The target was a DUF7716 domain-containing protein from Comamonadaceae: MKNLIELKHAIKSIEKQNGWLYTKESEKLKENSEVFFYTADLNLAPDEEKTIRKKYAEEGFFPYLTKEDIEDIIENLTEQAENPSINDYIKAIIFFHENDAFIEI

The starting binder was a nanobody of 119 residues: QVQLVESGGGLVQAGGSLRLSCAASGSIFDVIRMGWYRQAPGKQRELVAAILEDVSTIYADSVKGRFTISRDNAKNTVYLQMNSLKPGDTAVYYCNLRKMLGNLLLRYWGQGTQVTVSS

Modelled complex:
Amino acid sequence: MKNLIELKHAIKSIEKQNGWLYTKESEKLKENSEVFFYTADLNLAPDEEKTIRKKYAEEGFFPYLTKEDIEDIIENLTEQAENPSINDYIKAIIFFHENDAFIEI
Amino acid sequence: QVQLVESGGGLVQAGGSLRLSCAASGSIFDVIRMGWYRQAPGKQRELVAAILEDVSTIYADSVKGRFTISRDNAKNTVYLQMNSLKPGDTAVYYCNLRKMLGNLLLRYWGQGTQVTVSS
């Protein structure tokens, strides 16, 4: 069973998270979106990792960004604005996921 | 390393159609997303369409209903069918691939193919 948390809590606790943020692609991300983190076992073969991703995809969850990507996005936005809101961070995360680039405000 | 080869670009009159192809080769295990971006002169590169795990598709609002992304898993090739083309679709189109390597996200870009839509 995956450990679902709200996206706002994932952002606030990002330093304690590891691996991949998984999200539902059927929904636009918002602060109360249910998400979870998955840490890849480096001993697994590619076919074993693909089986895990397919299992989560059947539940509507897809790998979105890594913990490290999210940390970089948070740091970048913090440098652009003083006291960004949770919604500002979510917009930056979505933008980075879609564009492979940091948001410019 | 992954290599991406785009083809199918060219010059077309407004209202016409083109089909872009992007073939992926090399170390192509754990590909989690393939897609198309475009960049017009003087503008930022923007997402056009993407396909995730062969089951979920994303489209930019400006191309919905006109463009269709699809994937041939046997060939590791993604296609972009572009119908009802407009001069505003003129851009270099880039293939993009995202790959999971353990807990790292790897990104690869093609060299681009020019699409020019004349009025």

Residues are numbered sequentially along each chain, without an antibody numbering scheme. The site centred on the target's strand residues Trp20, Phe62 and Pro63, with Arg53 on a helix and an acidic stretch around Asp100. All three binding loops of the nanobody, CDR1 to CDR3, reached it, as did part of the framework. Every structure and binding effect here came from computation, and none from measurement.

## Step 1: D30K

D30K, in CDR1, greatly reduced predicted binding. The binder's Asp30 had formed a salt bridge with target Arg53, and the variant had no reliable pose. Lysine probably turned that attraction into repulsion. The starting sequence remained the best design so far.

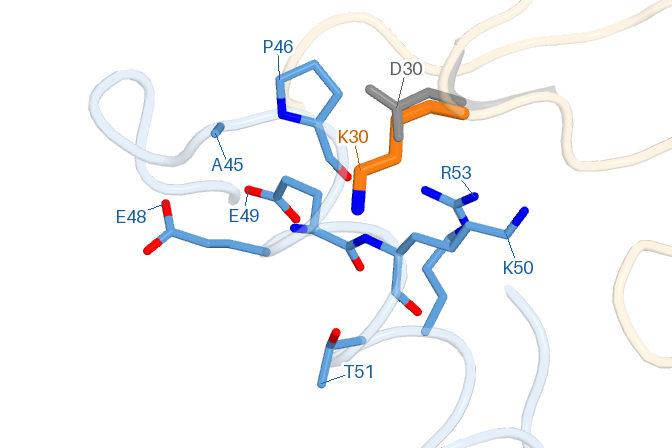
D30K laid onto the earlier pose near target Lys50 and Arg53, with the old side chain gray, the new one orange and target residues blue. Dashes in these pictures mark polar contacts in a single prediction; the text follows the consensus of the predictions, so the two can differ.

## Step 2: L101S and L104G

With L101S and L104G in CDR3, predicted binding was far weaker. The binder's Leu101 had made no steady contact, and Leu104 only grazed target Trp20 and Thr66. Such sparse contacts did not explain why the pose became uncertain. Both mutations were dropped.

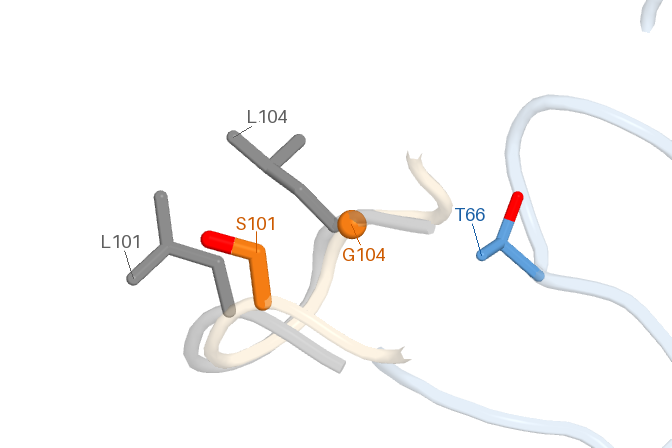
L101S and L104G, with target Thr66.

## Step 3: E53R and S56A

The CDR2 pair E53R and S56A sharply reduced predicted binding and was discarded. The binder's Glu53 had lain against target Phe62 and paired with target Arg53, while Ser56 brushed Phe62. No dependable pose remained. Facing one arginine with another was the likelier problem, though neither mutation was tested alone.

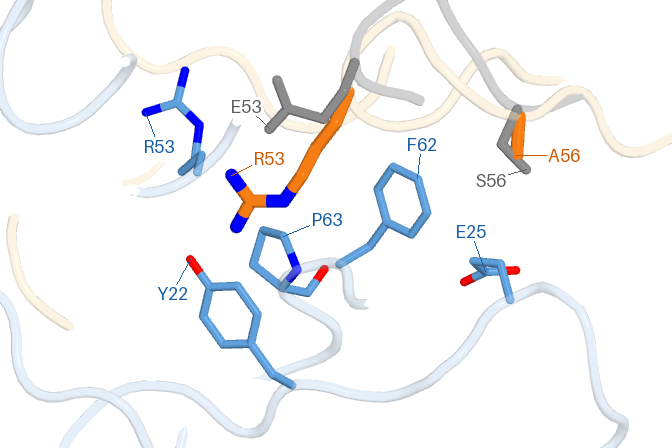
E53R and S56A laid onto the earlier pose, near target Arg53 and Phe62.

## Step 4: N96Y and M100N

Predicted binding fell steeply with N96Y and M100N, both in CDR3. The binder's Asn96 had scarcely reached target Asp100, but Met100 had nestled against target Trp20, Arg53 and Pro63. A short, polar asparagine may have filled that space poorly, or tyrosine may have crowded its surroundings. The pose was unresolved, and neither was kept.

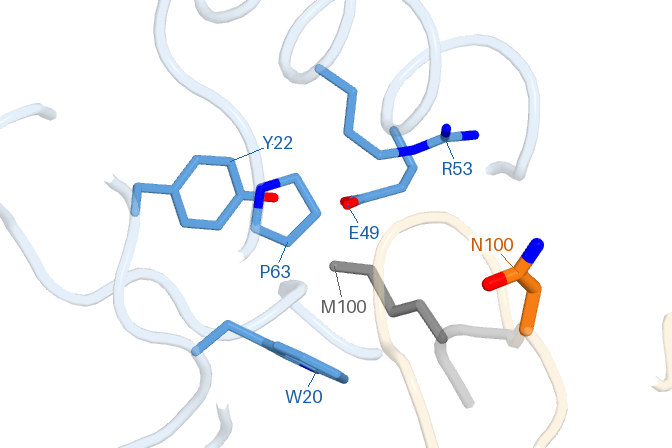
M100N beside target Trp20, Arg53 and Pro63.

## Step 5: I32L and N103M

I32L in CDR1 and N103M in CDR3 also gave much weaker predicted binding, with no trustworthy pose. The binder's Ile32 had rested on target Trp20, Arg53 and Pro63, and Asn103 had hydrogen-bonded to the backbone of target Ala40. Leucine branches differently, and methionine cannot donate that bond, so either could have mattered. The pair was rejected.

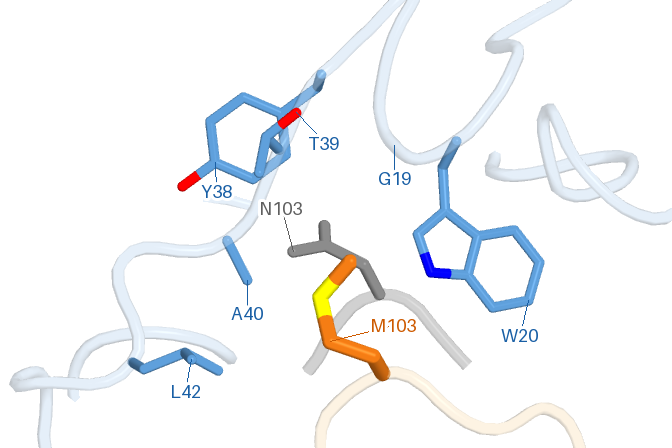
N103M among target Gly19, Thr39 and Ala40.

## Step 6: F29W and R107I

Combining F29W in CDR1 with R107I in CDR3 reduced predicted binding heavily. The binder's Phe29 had touched target Pro46, and Arg107 had formed salt bridges with target Asp69 and Asp100. Without a credible pose, the effects of a larger ring and of a greasy side chain beside acids could not be separated. Both were abandoned.

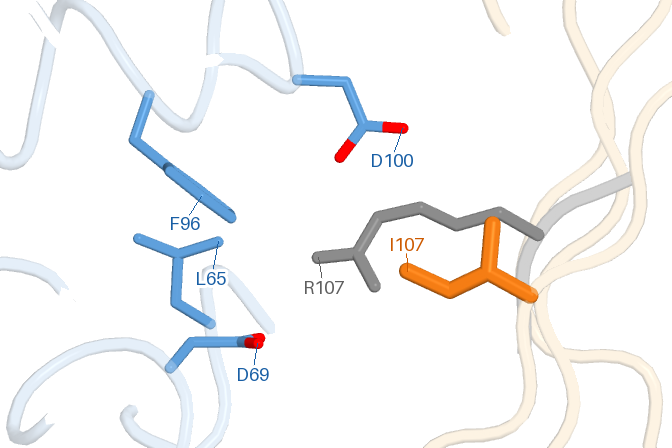
R107I near target Asp69 and Asp100.

## Step 7: G102S and L104M

G102S and L104M, in CDR3, left predicted binding far weaker and the pose undefined. The binder's Gly102 had hydrogen-bonded through its backbone to target Trp20, which Leu104 barely reached. The loop may have relied on glycine's flexibility. The starting design still stood.

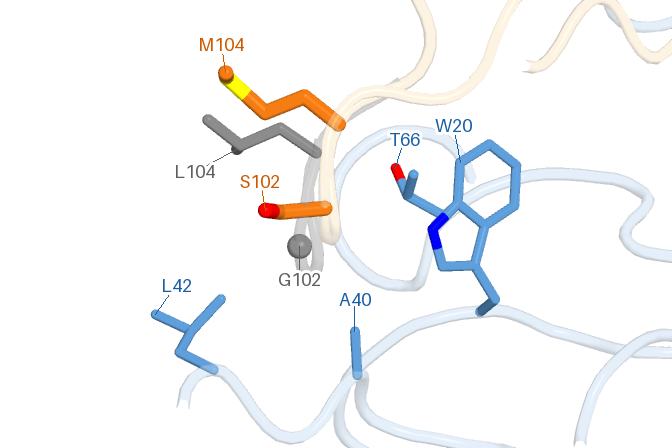
G102S and L104M near target Trp20 and Thr66.

## Step 8: S56N

S56N, in CDR2, improved predicted binding and became the best design so far. Where serine had skimmed target Phe62, asparagine packed against it, plausibly giving a closer fit. Binder framework residues Gln44 and Arg45 also gained contacts with target Phe95 and Asn99, respectively, although binder Met100 lost touch with target Pro63.

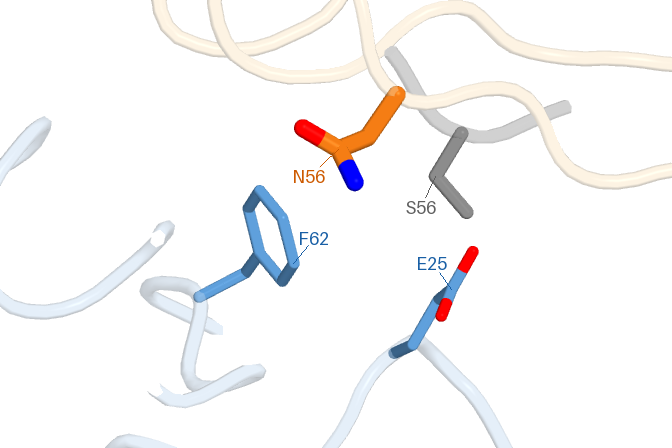
S56N beside target Glu25 and Phe62.

## Step 9: N56A and L104T

Predicted binding was stronger again with N56A and L104T, and both were carried forward. The binder's Ala56 still sat against target Phe62, so that contact apparently needed no amide. Thr104 remained as peripheral as leucine had been. Meanwhile, binder Arg33 traded its hydrogen bond to target His97 for a salt bridge with target Glu25.

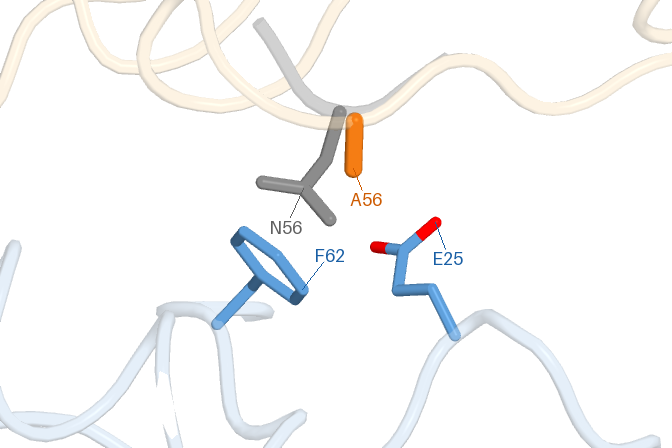
N56A beside target Glu25 and Phe62.

## Step 10: L52A

L52A, in CDR2, reduced predicted binding and was set aside. The binder's leucine had spanned target Glu25 and Phe62, whereas alanine reached only Phe62. Polar contacts appeared elsewhere, but apparently did not make up for the lost packing.

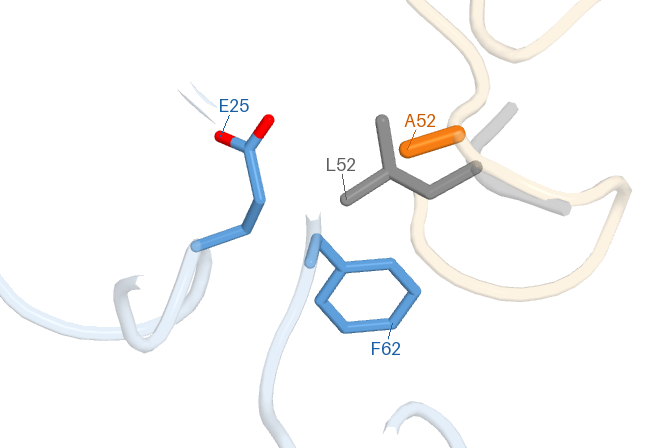
L52A with target Glu25 and Phe62.

## Step 11: M34L and R107N

M34L in CDR1 and R107N improved predicted binding, giving a new best design so far. Binder position 34 made no steady contact before or after. Asn107 gave up arginine's salt bridges to target Asp69 and Asp100, which were evidently dispensable here. Elsewhere, binder Asp30 regained its bridge to target Arg53, and binder Arg45 added hydrogen bonds to target Glu98 and Asn99. The interface may have settled better, but neither mutation could be credited alone.

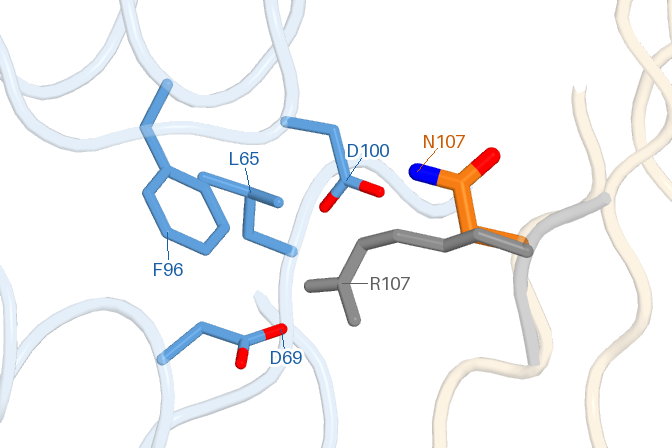
R107N near target Asp69, Phe96 and Asp100.

## Step 12: D54E

D54E, in CDR2, left predicted binding essentially unchanged. Both acids formed a salt bridge with target Lys50, suggesting that side-chain length mattered little. The binder kept Asp54.

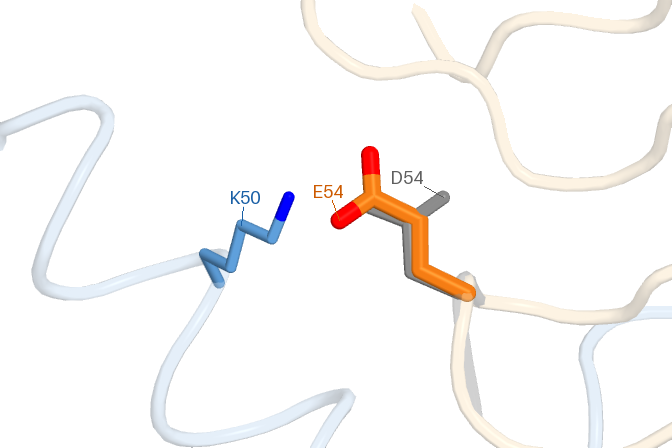
D54E facing target Lys50.

## Step 13: A56S and T104S

Two serines, A56S and T104S, made predicted binding much weaker and were not adopted. The binder's Ser56 lost alanine's packing on target Phe62, while position 104 stayed marginal. Binder Arg45 also lost its bond to the backbone of target Glu98. Position 56 was the stronger suspect, since replacing serine there had helped in step 8.

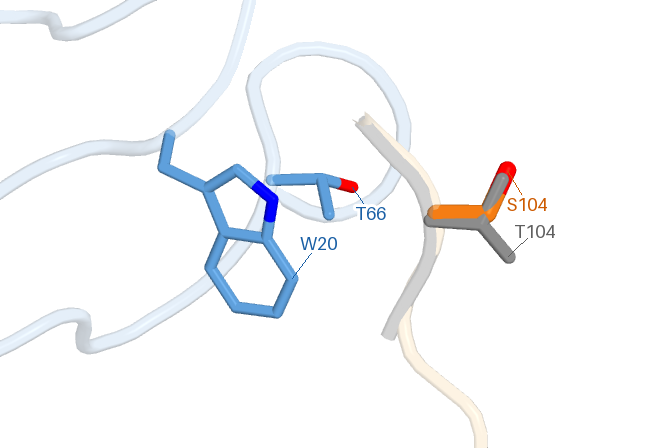
T104S near target Trp20 and Thr66.

## Step 14: I58L and T104I

With I58L in CDR2 and T104I, predicted binding held about level. The binder's Leu58 leaned on target Glu25, which isoleucine had only grazed, and Ile104 hardly met target Trp20 and Thr66. The extra packing brought no evident benefit, so neither was retained.

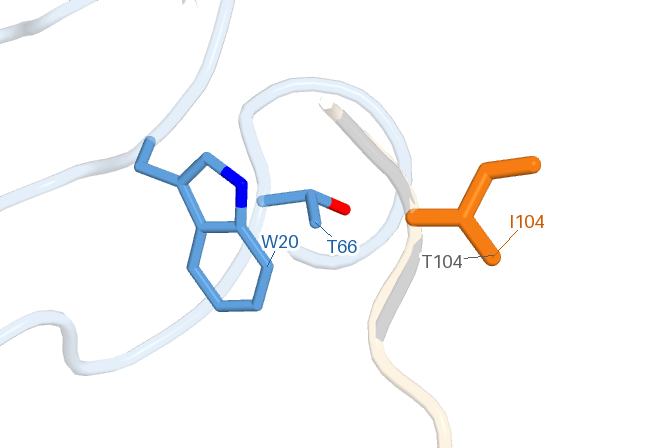
T104I near target Trp20 and Thr66.

## Step 15: T104L

Restoring leucine with T104L made no appreciable difference to predicted binding. Like threonine, it only brushed target Trp20 and Thr66. This suggested that the gain in step 9 owed more to binder Ala56. Thr104 stayed.

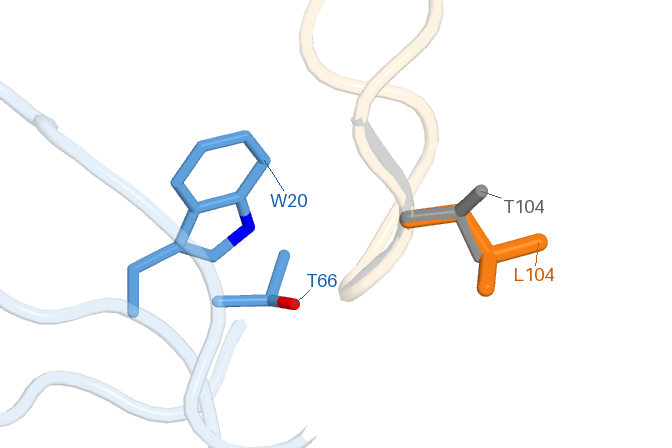
T104L near target Trp20 and Thr66.

## Step 16: L105M

Predicted binding was about the same after L105M, in CDR3. Methionine preserved the contact with target Trp20 and also reached target Leu65, but binder Asn103 slipped off target Thr39. The changes may have cancelled out, and the binder kept Leu105.

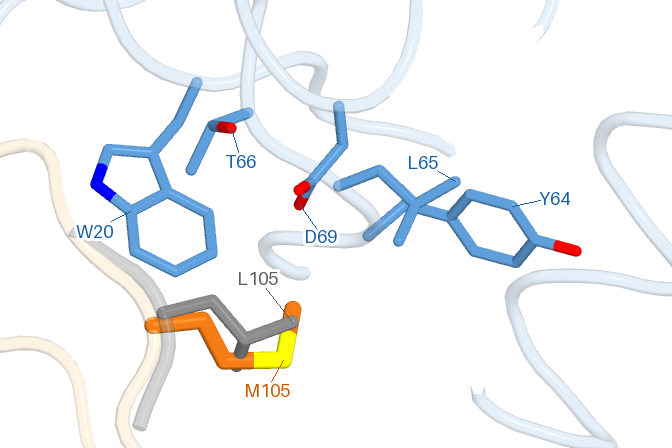
L105M with target Trp20 and Leu65.

## Step 17: I32L and G102I

I32L with G102I greatly reduced predicted binding and was rejected. The binder's Leu32 held target Pro63 but lost Trp20 and Arg53. Ile102 kept the backbone bond to target Trp20 and touched target Leu42, yet neighbouring binder Asn103 lost target Gly19 and Thr39. Both mutations may have disturbed the fit. I32L had also featured in step 5, but never alone.

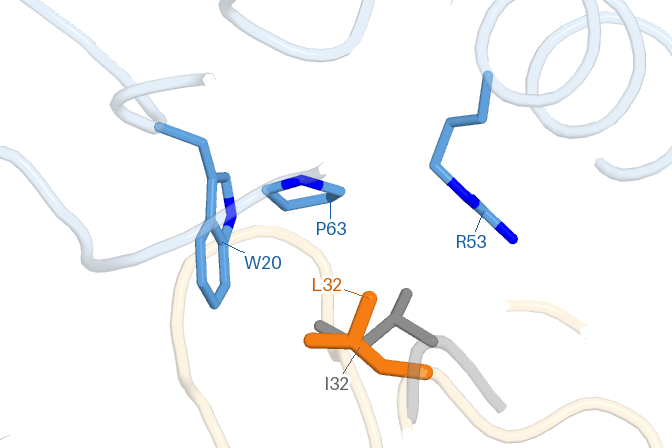
I32L beside target Trp20, Arg53 and Pro63.

## The overall design

The best design overall came from step 11 and differed from the start by M34L, S56A, L104T and R107N. Its predicted binding was far stronger, and its interface was modelled with confidence.

Its sequence was: QVQLVESGGGLVQAGGSLRLSCAASGSIFDVIRLGWYRQAPGKQRELVAAILEDVATIYADSVKGRFTISRDNAKNTVYLQMNSLKPGDTAVYYCNLRKMLGNTLLNYWGQGTQVTVSS

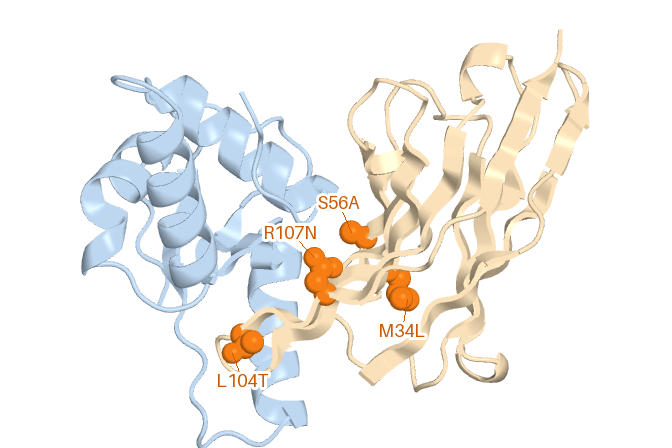
The final complex, with the target pale blue, the binder pale orange and side chains that differ from the start as orange spheres.

## What this target wants

The predictions favored hydrophobic cover for target Trp20, supplied by binder Ile32, Met100 and Leu105, with the first two also lying against target Arg53 and Pro63. Beside them, binder Gly102 and Asn103 hydrogen-bonded to target Trp20 and Ala40. Around target Phe62, the preference was for snug packing, with leucine at binder position 52 and alanine at 56.

The favored design matched charges, with binder Asp30 and Glu53 facing target Arg53, an acid at binder 54 facing target Lys50, and binder Arg33 facing target Glu25. Target residues 97 to 100 were held by binder Arg45, Arg98 and Trp109 through hydrogen bonds and packing, with no need for arginine at binder 107. Binder position 104 accepted threonine, leucine or isoleucine.

The predictions argued against positive charge opposite target Arg53, against trimming binder Leu52 and against serine at binder 56. They also cautioned against changing binder Ile32, Met100, Gly102 or Asn103, though that evidence came only from paired mutations.